Biochemist: The target is a Nitrosopumilus output domain-containing protein from Ignicoccus: MPKYPDFLRQVFNVVIAEHQNEIGSRLASDLRRMVWTAESKFKFNSFEVEDPREGLKKYFETEFAEVLKLLKPYKNVVEDLIEKVEEYYGKELAEILREKYKKIVSKEN

The starting antibody Fv, numbered sequentially along its heavy (H:) and light (L:) chains, is: VH: EVQLQQSGAELVKPGASVKLSCTASGFTFTDYAIHWVKQRPEQGLEWIGRIIPTSGKTRYDPKFQGKATITADTSSNSAYLQVSSLTSEDTAVYYCARNAYFSIGLGYWGQGTSVTVSS VL: DIQMTQTTSSLSASLGDRVTISCRASQDILENLNWYQQKPDGTVKLLIYYASFLQSGVPSRFSGSGSGTDYSLTISNLEQEDVATYFCQQSLLRPWTFGGGTKLEIK

Structure prediction before any mutation:
Amino acid sequence: MPKYPDFLRQVFNVVIAEHQNEIGSRLASDLRRMVWTAESKFKFNSFEVEDPREGLKKYFETEFAEVLKLLKPYKNVVEDLIEKVEEYYGKELAEILREKYKKIVSKEN
Amino acid sequence: EVQLQQSGAELVKPGASVKLSCTASGFTFTDYAIHWVKQRPEQGLEWIGRIIPTSGKTRYDPKFQGKATITADTSSNSAYLQVSSLTSEDTAVYYCARNAYFSIGLGYWGQGTSVTVSS
Amino acid sequence: DIQMTQTTSSLSASLGDRVTISCRASQDILENLNWYQQKPDGTVKLLIYYASFLQSGVPSRFSGSGSGTDYSLTISNLEQEDVATYFCQQSLLRPWTFGGGTKLEIK
Repeated sequence: MPKYPDFLRQVFNVVIAEHQNEIGSRLASDLRRMVWTAESKFKFNSFEVEDPREGLKKYFETEFAEVLKLLKPYKNVVEDLIEKVEEYYGKELAEILREKYKKIVSKEN
Repeated sequence: EVQLQQSGAELVKPGASVKLSCTASGFTFTDYAIHWVKQRPEQGLEWIGRIIPTSGKTRYDPKFQGKATITADTSSNSAYLQVSSLTSEDTAVYYCARNAYFSIGLGYWGQGTSVTVSS
Repeated sequence: DIQMTQTTSSLSASLGDRVTISCRASQDILENLNWYQQKPDGTVKLLIYYASFLQSGVPSRFSGSGSGTDYSLTISNLEQEDVATYFCQQSLLRPWTFGGGTKLEIK
């Protein structure tokens, strides 16, 4: 069975690599570090979750929100992430992520 | 239990098209992308592209854009690869594959379909 | 495209040996490296994903390591069933690309 760090970090690193020229090396590095931190916090709080699919739903709704906030101005990066999540983990998980991002964008300062 | 059953070997003439099938069982077809990989007799593996079955979204290696067309039919749990304008360069074994559970790696492969293009 | 190089095209070893197969990427792939086994009959299996994680059902004598551009697959205690061709593959940037393969034989 894949571990939570595998699917949380792997897909995001692919997306960051595809967009690194656009977002710059400093933000790319910060985002990778934030994903690592979010995964560690989530894994600590949710290590008893048996179904990785349910774990990822909870992660998108909680600890990953801080990463999404940094991506607020980068809609094309988030759309690519959603496509990758749909590709590897299914449409339901992708829609949860899309809805979370919509809520973040709509909560302007 | 996860299985990808591919269609049988094809012997085809240059200039024709061929459509290969890949039928899934043992998993929820709509939860995974289906990839196609080409292996020529000199043993090179080339990723052709993939389809996301629910949305129909495809991505291709640019070398196969216009040459290969990937489709899926969720009612039959099947993906298809059409290769057009066949030449000797298209003689190969074609594999379909699905990602491993929550991984980018191609965890499950079909048995391969041999396509021979000869005049 | 990211080029994947396996400089050793074939390798002979004895039963029980420890074998290491190398793979080099043309740029940093951030551990997005998978290893596949293709048996002589054409059957393909995923062995290792994300550089070092063992796929379910794969014997623990297989292991992967590496970072940046340099990666390796290690088979400890070589068995007859390990006769196969081994391919590395990067999954960081599309199009995904494979190494040329390393054929392992038992002498």

Structural biologist: All structures and effects on binding here are computed predictions, not measurements.

Biochemist: Does a mutant with tyrosine in place of H:Arg50, H:Phe102 and L:Phe53, and tryptophan in place of H:Tyr101, disrupt association?

Structural biologist: Yes, severely, the prediction says. No reliable pose emerges, so the start remains the running best. H:Arg50 forms salt bridges with target Glu83 and Glu87, which neutral tyrosine cannot, though the three ring changes may also contribute.

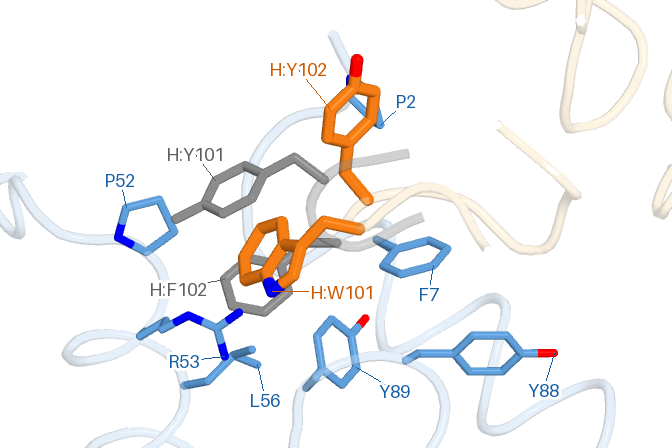
Tyrosine replacing H:Phe102 and tryptophan replacing H:Tyr101 near target Phe7, Pro52 and Arg53, with old side chains gray, new ones orange and target residues blue. In every panel, a dashed line is a polar contact in that particular model; the discussion ignores those that don't recur across predictions.

Biochemist: Would one anticipate weaker predicted binding with isoleucine in place of H:Asp31, leucine of H:Asn99, glutamine of H:Ile104 and aspartate of L:Tyr50?

Structural biologist: Yes, much weaker binding is predicted, with no dependable pose. The mutations remove H:Asp31's salt bridge to target Arg53 and put polar groups where H:Ile104 meets Val11 and Tyr88 and L:Tyr50 meets Arg9 and Gln10. Any of these could matter.

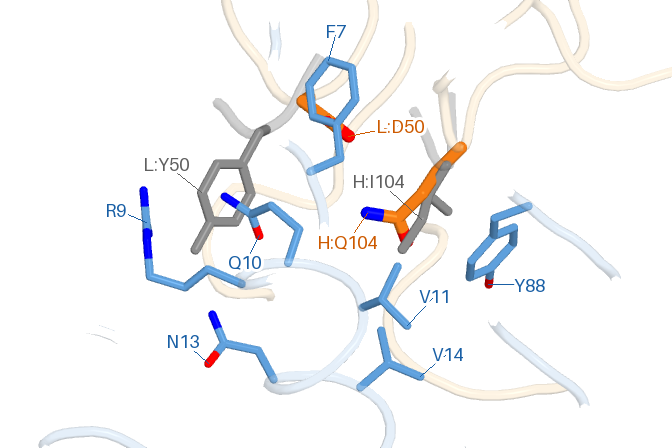
Glutamine replacing H:Ile104 and aspartate replacing L:Tyr50 near target Arg9, Gln10 and Tyr88.

Biochemist: In your view, is valine in place of H:Thr54 and L:Leu92, asparagine of H:Ser55 and tyrosine of H:Arg59 a gain or a loss?

Structural biologist: Seemingly a large loss, with the modelled placement uncertain. Valine lacks the hydroxyl H:Thr54 offers target Glu86, and tyrosine lacks the charge H:Arg59 offers Glu83. Shortening L:Leu92 might also loosen its fit against Val14 and Ala17.

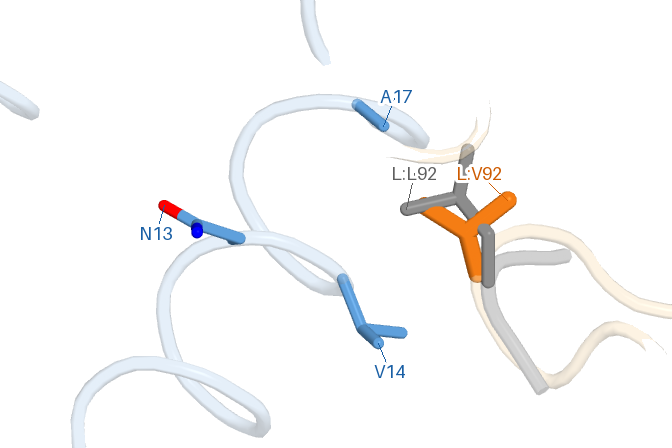
Valine replacing L:Leu92 near target Asn13, Val14 and Ala17.

Biochemist: Would serine in place of H:Thr54, proline of H:Ile104, glutamate of L:Leu30 and asparagine of L:Ser52 be a gain or a loss?

Structural biologist: A large predicted gain, and all four enter the running best. H:Ser54 keeps the hydrogen bond to target Glu86 and adds contact with Lys91. H:Pro104 holds Gln10 and Tyr88 but releases Val11, while the light-chain mutations touch little.

Elsewhere, H:Tyr101 reaches target Tyr4, and L:Tyr49 meets Pro5 and hydrogen-bonds to the Lys3 backbone. That grip on the N-terminal loop may outweigh losses such as H:Asp31's salt bridge, but no single mutation can be credited.

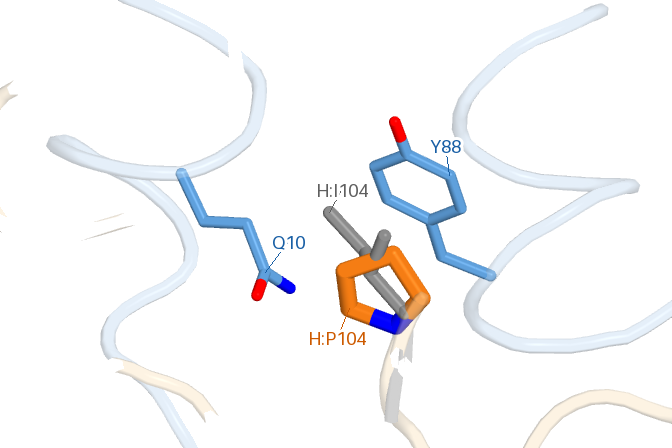
Proline replacing H:Ile104 near target Gln10 and Tyr88, with the old binder overlaid on the new pose.

Biochemist: Is a mutant with leucine in place of H:Ile52, glycine of H:Ser54, serine of H:Arg59 and tyrosine of H:Phe102 going to bind worse?

Structural biologist: Yes, it is predicted to. H:Leu52 keeps its contacts, but H:Gly54 forfeits the hydrogen bond to target Glu86, H:Ser59 the Glu83 salt bridge, and H:Tyr102 the Arg53 contact. The new hold on Lys3, Tyr4 and Pro5 also partly slips.

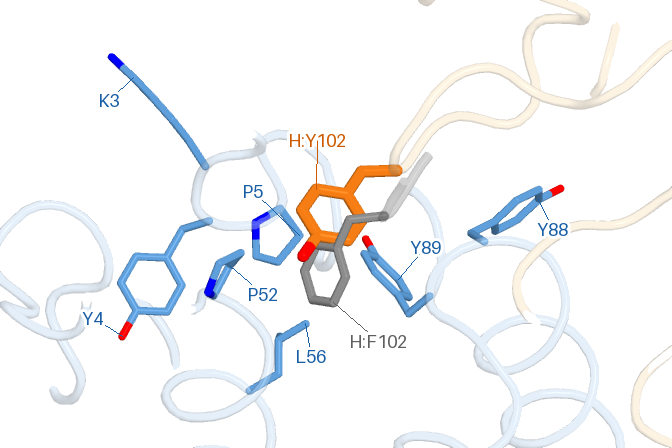
Tyrosine replacing H:Phe102 near target Tyr4, Pro52 and Tyr89.

Biochemist: Can I order phenylalanine in place of H:Ser55 and H:Tyr101, arginine of H:Ser103 and asparagine of L:Phe53 without losing binding?

Structural biologist: No, predicted binding drops sharply, and no pose is convincing. L:Phe53 lies against target Pro2 through Pro5, a stretch small, polar asparagine would cover poorly. Large residues replacing the two serines might also crowd the interface.

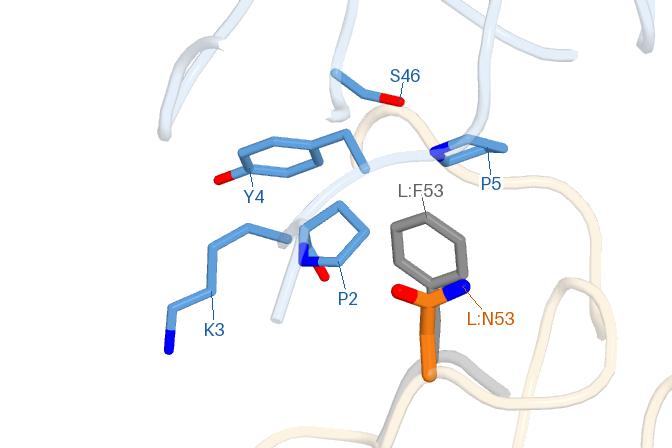
Asparagine replacing L:Phe53 near target Pro2 through Pro5, with the mutant overlaid on the earlier pose.

Biochemist: Does glutamate in place of L:Asn32 disrupt association?

Structural biologist: Yes, predicted association is badly disrupted, leaving no trustworthy pose. L:Asn32 only grazes target Arg9 and Gln10, so its contacts don't explain this. Perhaps partly burying a charge costs more than the nearby arginine repays.

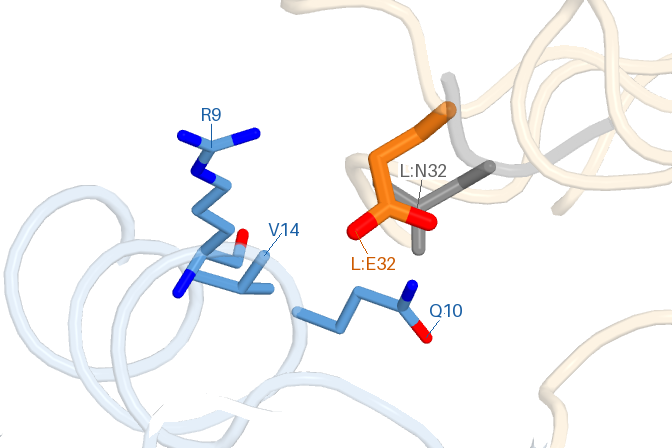
Glutamate replacing L:Asn32 near target Arg9, Gln10 and Val14.

Biochemist: Would one anticipate weaker predicted binding with aspartate in place of H:Arg50, valine of H:Tyr101, glycine of H:Ser103 and tryptophan of L:Phe53?

Structural biologist: Yes, far weaker binding is expected, without a settled pose. Aspartate would face target Glu83 and Glu87 with like charge, a plausible cause, although the ring touching Tyr4 disappears too.

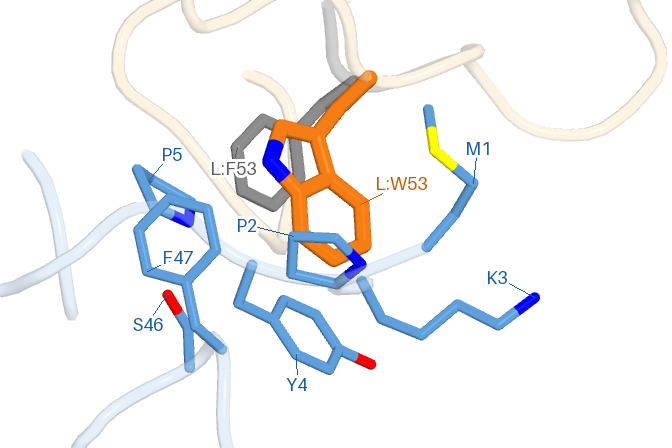
Tryptophan replacing L:Phe53 near target Pro2 through Pro5 and Phe47, with the mutant overlaid on the earlier pose.

Biochemist: Do you see valine in place of H:His35 and L:Arg94, leucine of H:Ile52 and tyrosine of H:Ser55 as a gain or a loss?

Structural biologist: Seemingly a heavy loss, with no credible modelled pose. Leucine at H:52 earlier kept its contacts with target Glu83, Glu86 and Glu87. H:His35 and H:Ser55 only brush the target, and L:Arg94 sits beside like-charged Lys84, so the contacts leave this unexplained.

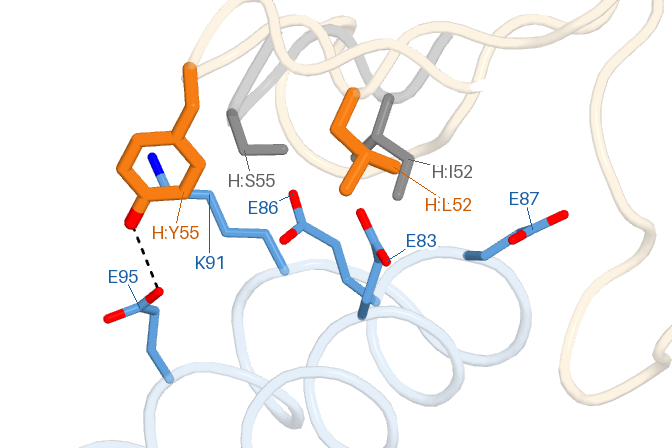
Leucine replacing H:Ile52 and tyrosine replacing H:Ser55 near target Glu83, Glu86 and Glu87.

Biochemist: Would tyrosine in place of L:Arg94 be a gain or a loss?

Structural biologist: Neither one, as predicted, so arginine stays. Tyrosine removes the like charge beside target Lys84 and hydrogen-bonds to Lys84 and Glu87, while H:Phe102 trades Tyr4 for Leu56. New hydrogen bonds may merely replace ones to water.

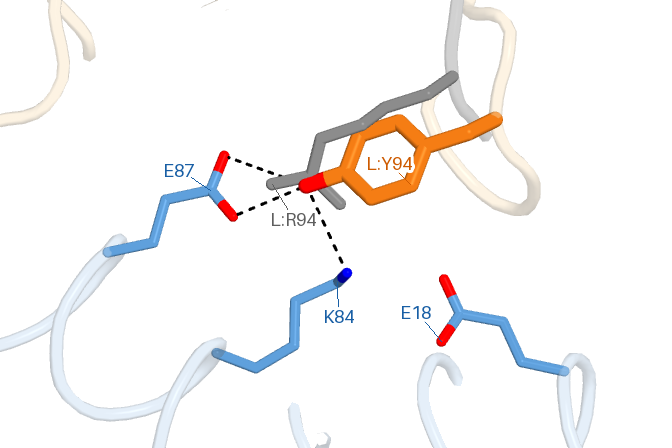
Tyrosine replacing L:Arg94 near target Glu18, Lys84 and Glu87.

Biochemist: Is a mutant with asparagine in place of H:Ser54, proline of H:Tyr101, and glycine of L:Leu92 and L:Leu93 going to bind worse?

Structural biologist: Yes, worse in the prediction. H:Asn54 preserves serine's contacts, so lost packing is the likelier cause. H:Pro101 leaves target Tyr4, the glycines largely abandon Val14 and Glu18, and L:Tyr49 and L:Tyr50 release Pro5.

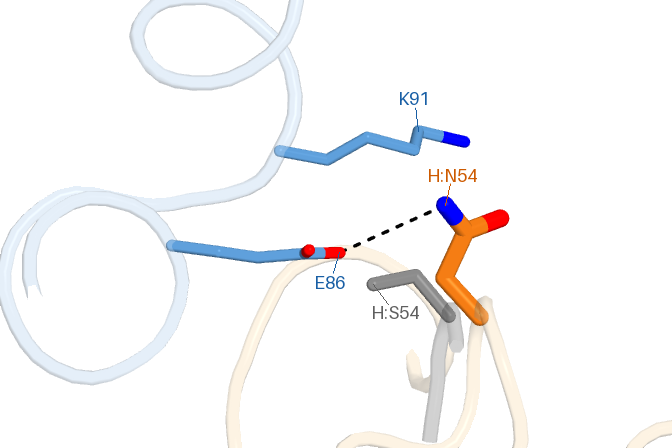
Asparagine replacing H:Ser54 near target Glu86 and Lys91.

Biochemist: Can I safely order glycine in place of H:Ser55, glutamine of H:Asn99, methionine of H:Ser103 and tyrosine of L:Ser91?

Structural biologist: No, binding is expected to fall steeply. H:Gln99 touches target Glu87 and Tyr88 but loses asparagine's hydrogen bond to the Glu87 backbone. The larger H:Met103 and L:Tyr91 gain almost nothing, and contacts with Tyr4 and Pro5 lapse, suggesting the bulk fits poorly.

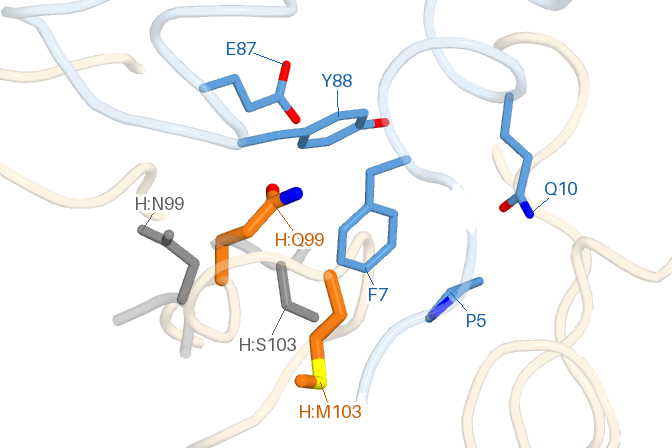
Methionine replacing H:Ser103 and glutamine replacing H:Asn99 near target Gln10, Glu87 and Tyr88.

Biochemist: Does lysine in place of H:Arg59 disrupt association?

Structural biologist: No, predicted association is essentially unaffected, and arginine is retained. Lysine makes the same salt bridge with target Glu83, suggesting either long, positive side chain serves.

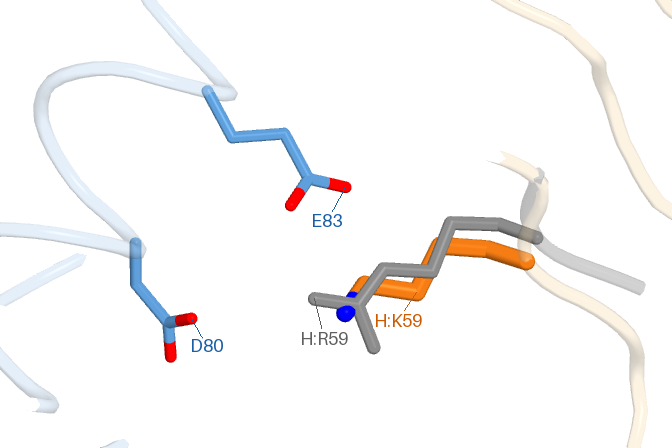
Lysine replacing H:Arg59 near target Asp80 and Glu83.

Biochemist: Would one anticipate weaker predicted binding with aspartate in place of H:Arg50, H:Ile52 and H:Ser54, and asparagine of L:Phe53?

Structural biologist: Yes, far weaker binding is predicted, with the pose unresolved. Three carboxylates would confront target Glu83, Glu86 and Glu87, so repulsion is likely, though losing the L:Phe53 ring may contribute.

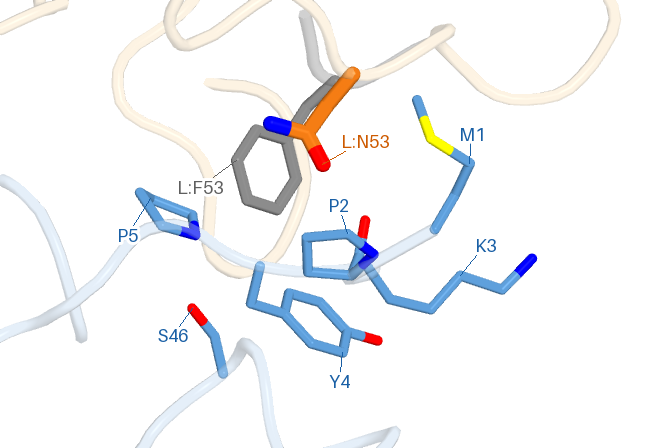
Asparagine replacing L:Phe53 near target Met1 through Pro5, with the mutant overlaid on the earlier pose.

Biochemist: How do you judge isoleucine in place of H:Ala100, leucine of L:Glu30, phenylalanine of L:Asn32 and asparagine of L:Phe53: gain or loss?

Structural biologist: Seemingly a loss in modelled binding. H:Ile100 and L:Leu30 make no lasting contact. L:Phe32 gains packing against target Gln10, Asn13 and Val14, but L:Asn53 keeps only Tyr4 of its N-terminal partners. H:Tyr101 and L:Tyr49 also lose contacts there, which may tip the balance.

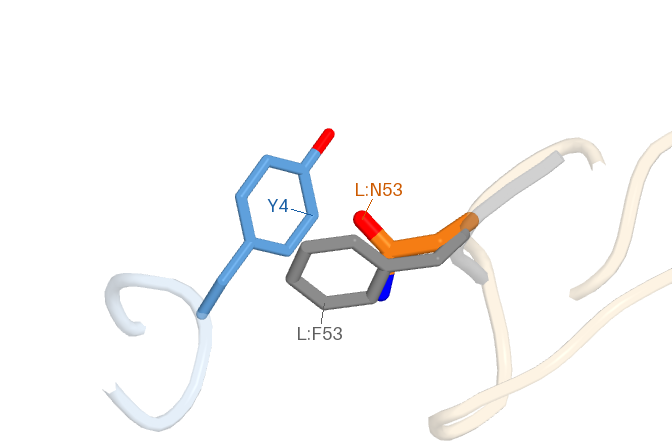
Asparagine replacing L:Phe53 near target Tyr4, with the old binder overlaid on the new pose.

Biochemist: Would arginine in place of H:Ser54 be a gain or a loss?

Structural biologist: A large predicted loss, with no firm pose. Serine hydrogen-bonds to target Glu86 while touching Lys91. Arginine could in principle pair with the glutamate, but its length and charge may clash with that lysine.

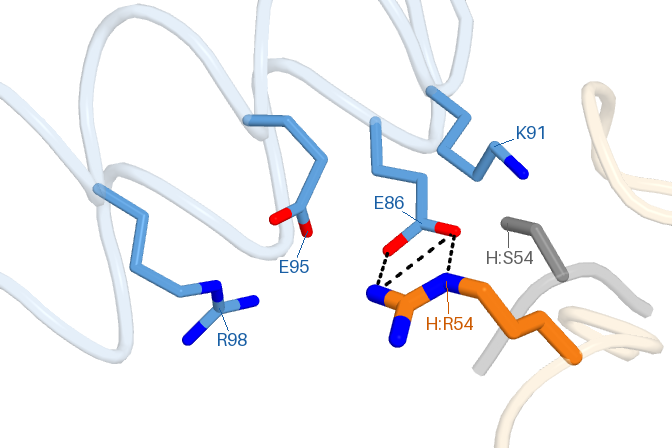
Arginine replacing H:Ser54 near target Glu86, Lys91 and Arg98.

Biochemist: Is a mutant with threonine in place of H:Pro104 going to bind worse?

Structural biologist: No, it is predicted to bind far better and becomes the running best. The pose shifts, with H:Thr104 keeping target Tyr88 and exchanging Gln10 for Pro5. H:Asn99 regains Tyr88, while H:Tyr101 and H:Phe102 leave Tyr4 for Pro2 and Lys3, respectively, and H:Phe102 also releases Tyr89. Removing proline's backbone constraint may let this loop settle more favorably.

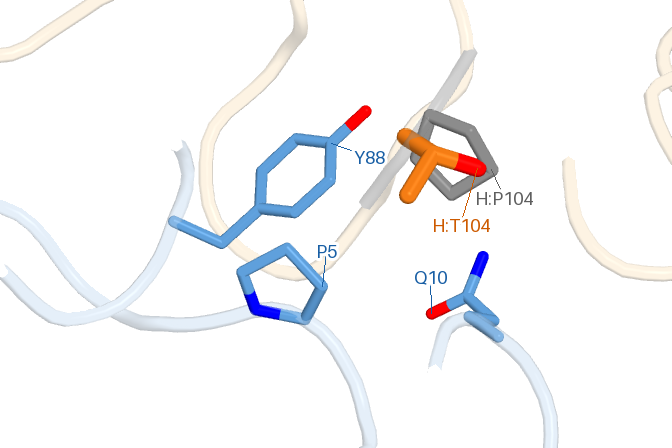
Threonine replacing H:Pro104 near target Pro5, Gln10 and Tyr88, with the old binder overlaid on the new pose.

Biochemist: Which design is best overall?

Structural biologist: That one, carrying H:Ser54, H:Thr104, L:Glu30 and L:Asn52. It has a confidently modelled interface and is predicted to bind far better than the start: VH: EVQLQQSGAELVKPGASVKLSCTASGFTFTDYAIHWVKQRPEQGLEWIGRIIPSSGKTRYDPKFQGKATITADTSSNSAYLQVSSLTSEDTAVYYCARNAYFSTGLGYWGQGTSVTVSS VL: DIQMTQTTSSLSASLGDRVTISCRASQDIEENLNWYQQKPDGTVKLLIYYANFLQSGVPSRFSGSGSGTDYSLTISNLEQEDVATYFCQQSLLRPWTFGGGTKLEIK

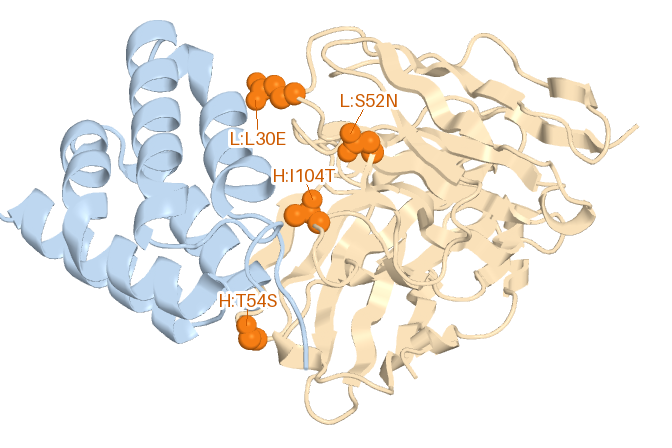
The final complex, with the target pale blue, the binder pale orange and side chains differing from the start as orange spheres.

Biochemist: What does this target want from a binder?

Structural biologist: The predictions favor positive charge facing its acidic helix: H:Arg50 against Glu83 and Glu87, and arginine or lysine at H:59 against Glu83, with H:Ile52 packing alongside. They favor threonine over proline at H:104, joining H:Asn99 on target Tyr88.

In the final model, aromatic H:Tyr101 and H:Phe102 cover the target's N-terminal loop, L:Tyr50 and L:Phe53 meet Phe47, and L:Leu92 and L:Leu93 supply nonpolar packing along Val14, Ala17 and Glu18. L:Glu30 pairs with target Arg32, and L:Arg94 with Glu18 and Asp80, though these roles are less tested.

The clearest things to avoid are glutamate at L:32 and arginine at H:54, each strongly disfavored alone. Combined mutations also argue, less directly, against acids facing the acidic helix and against trimming the rings and leucines that pack against the target.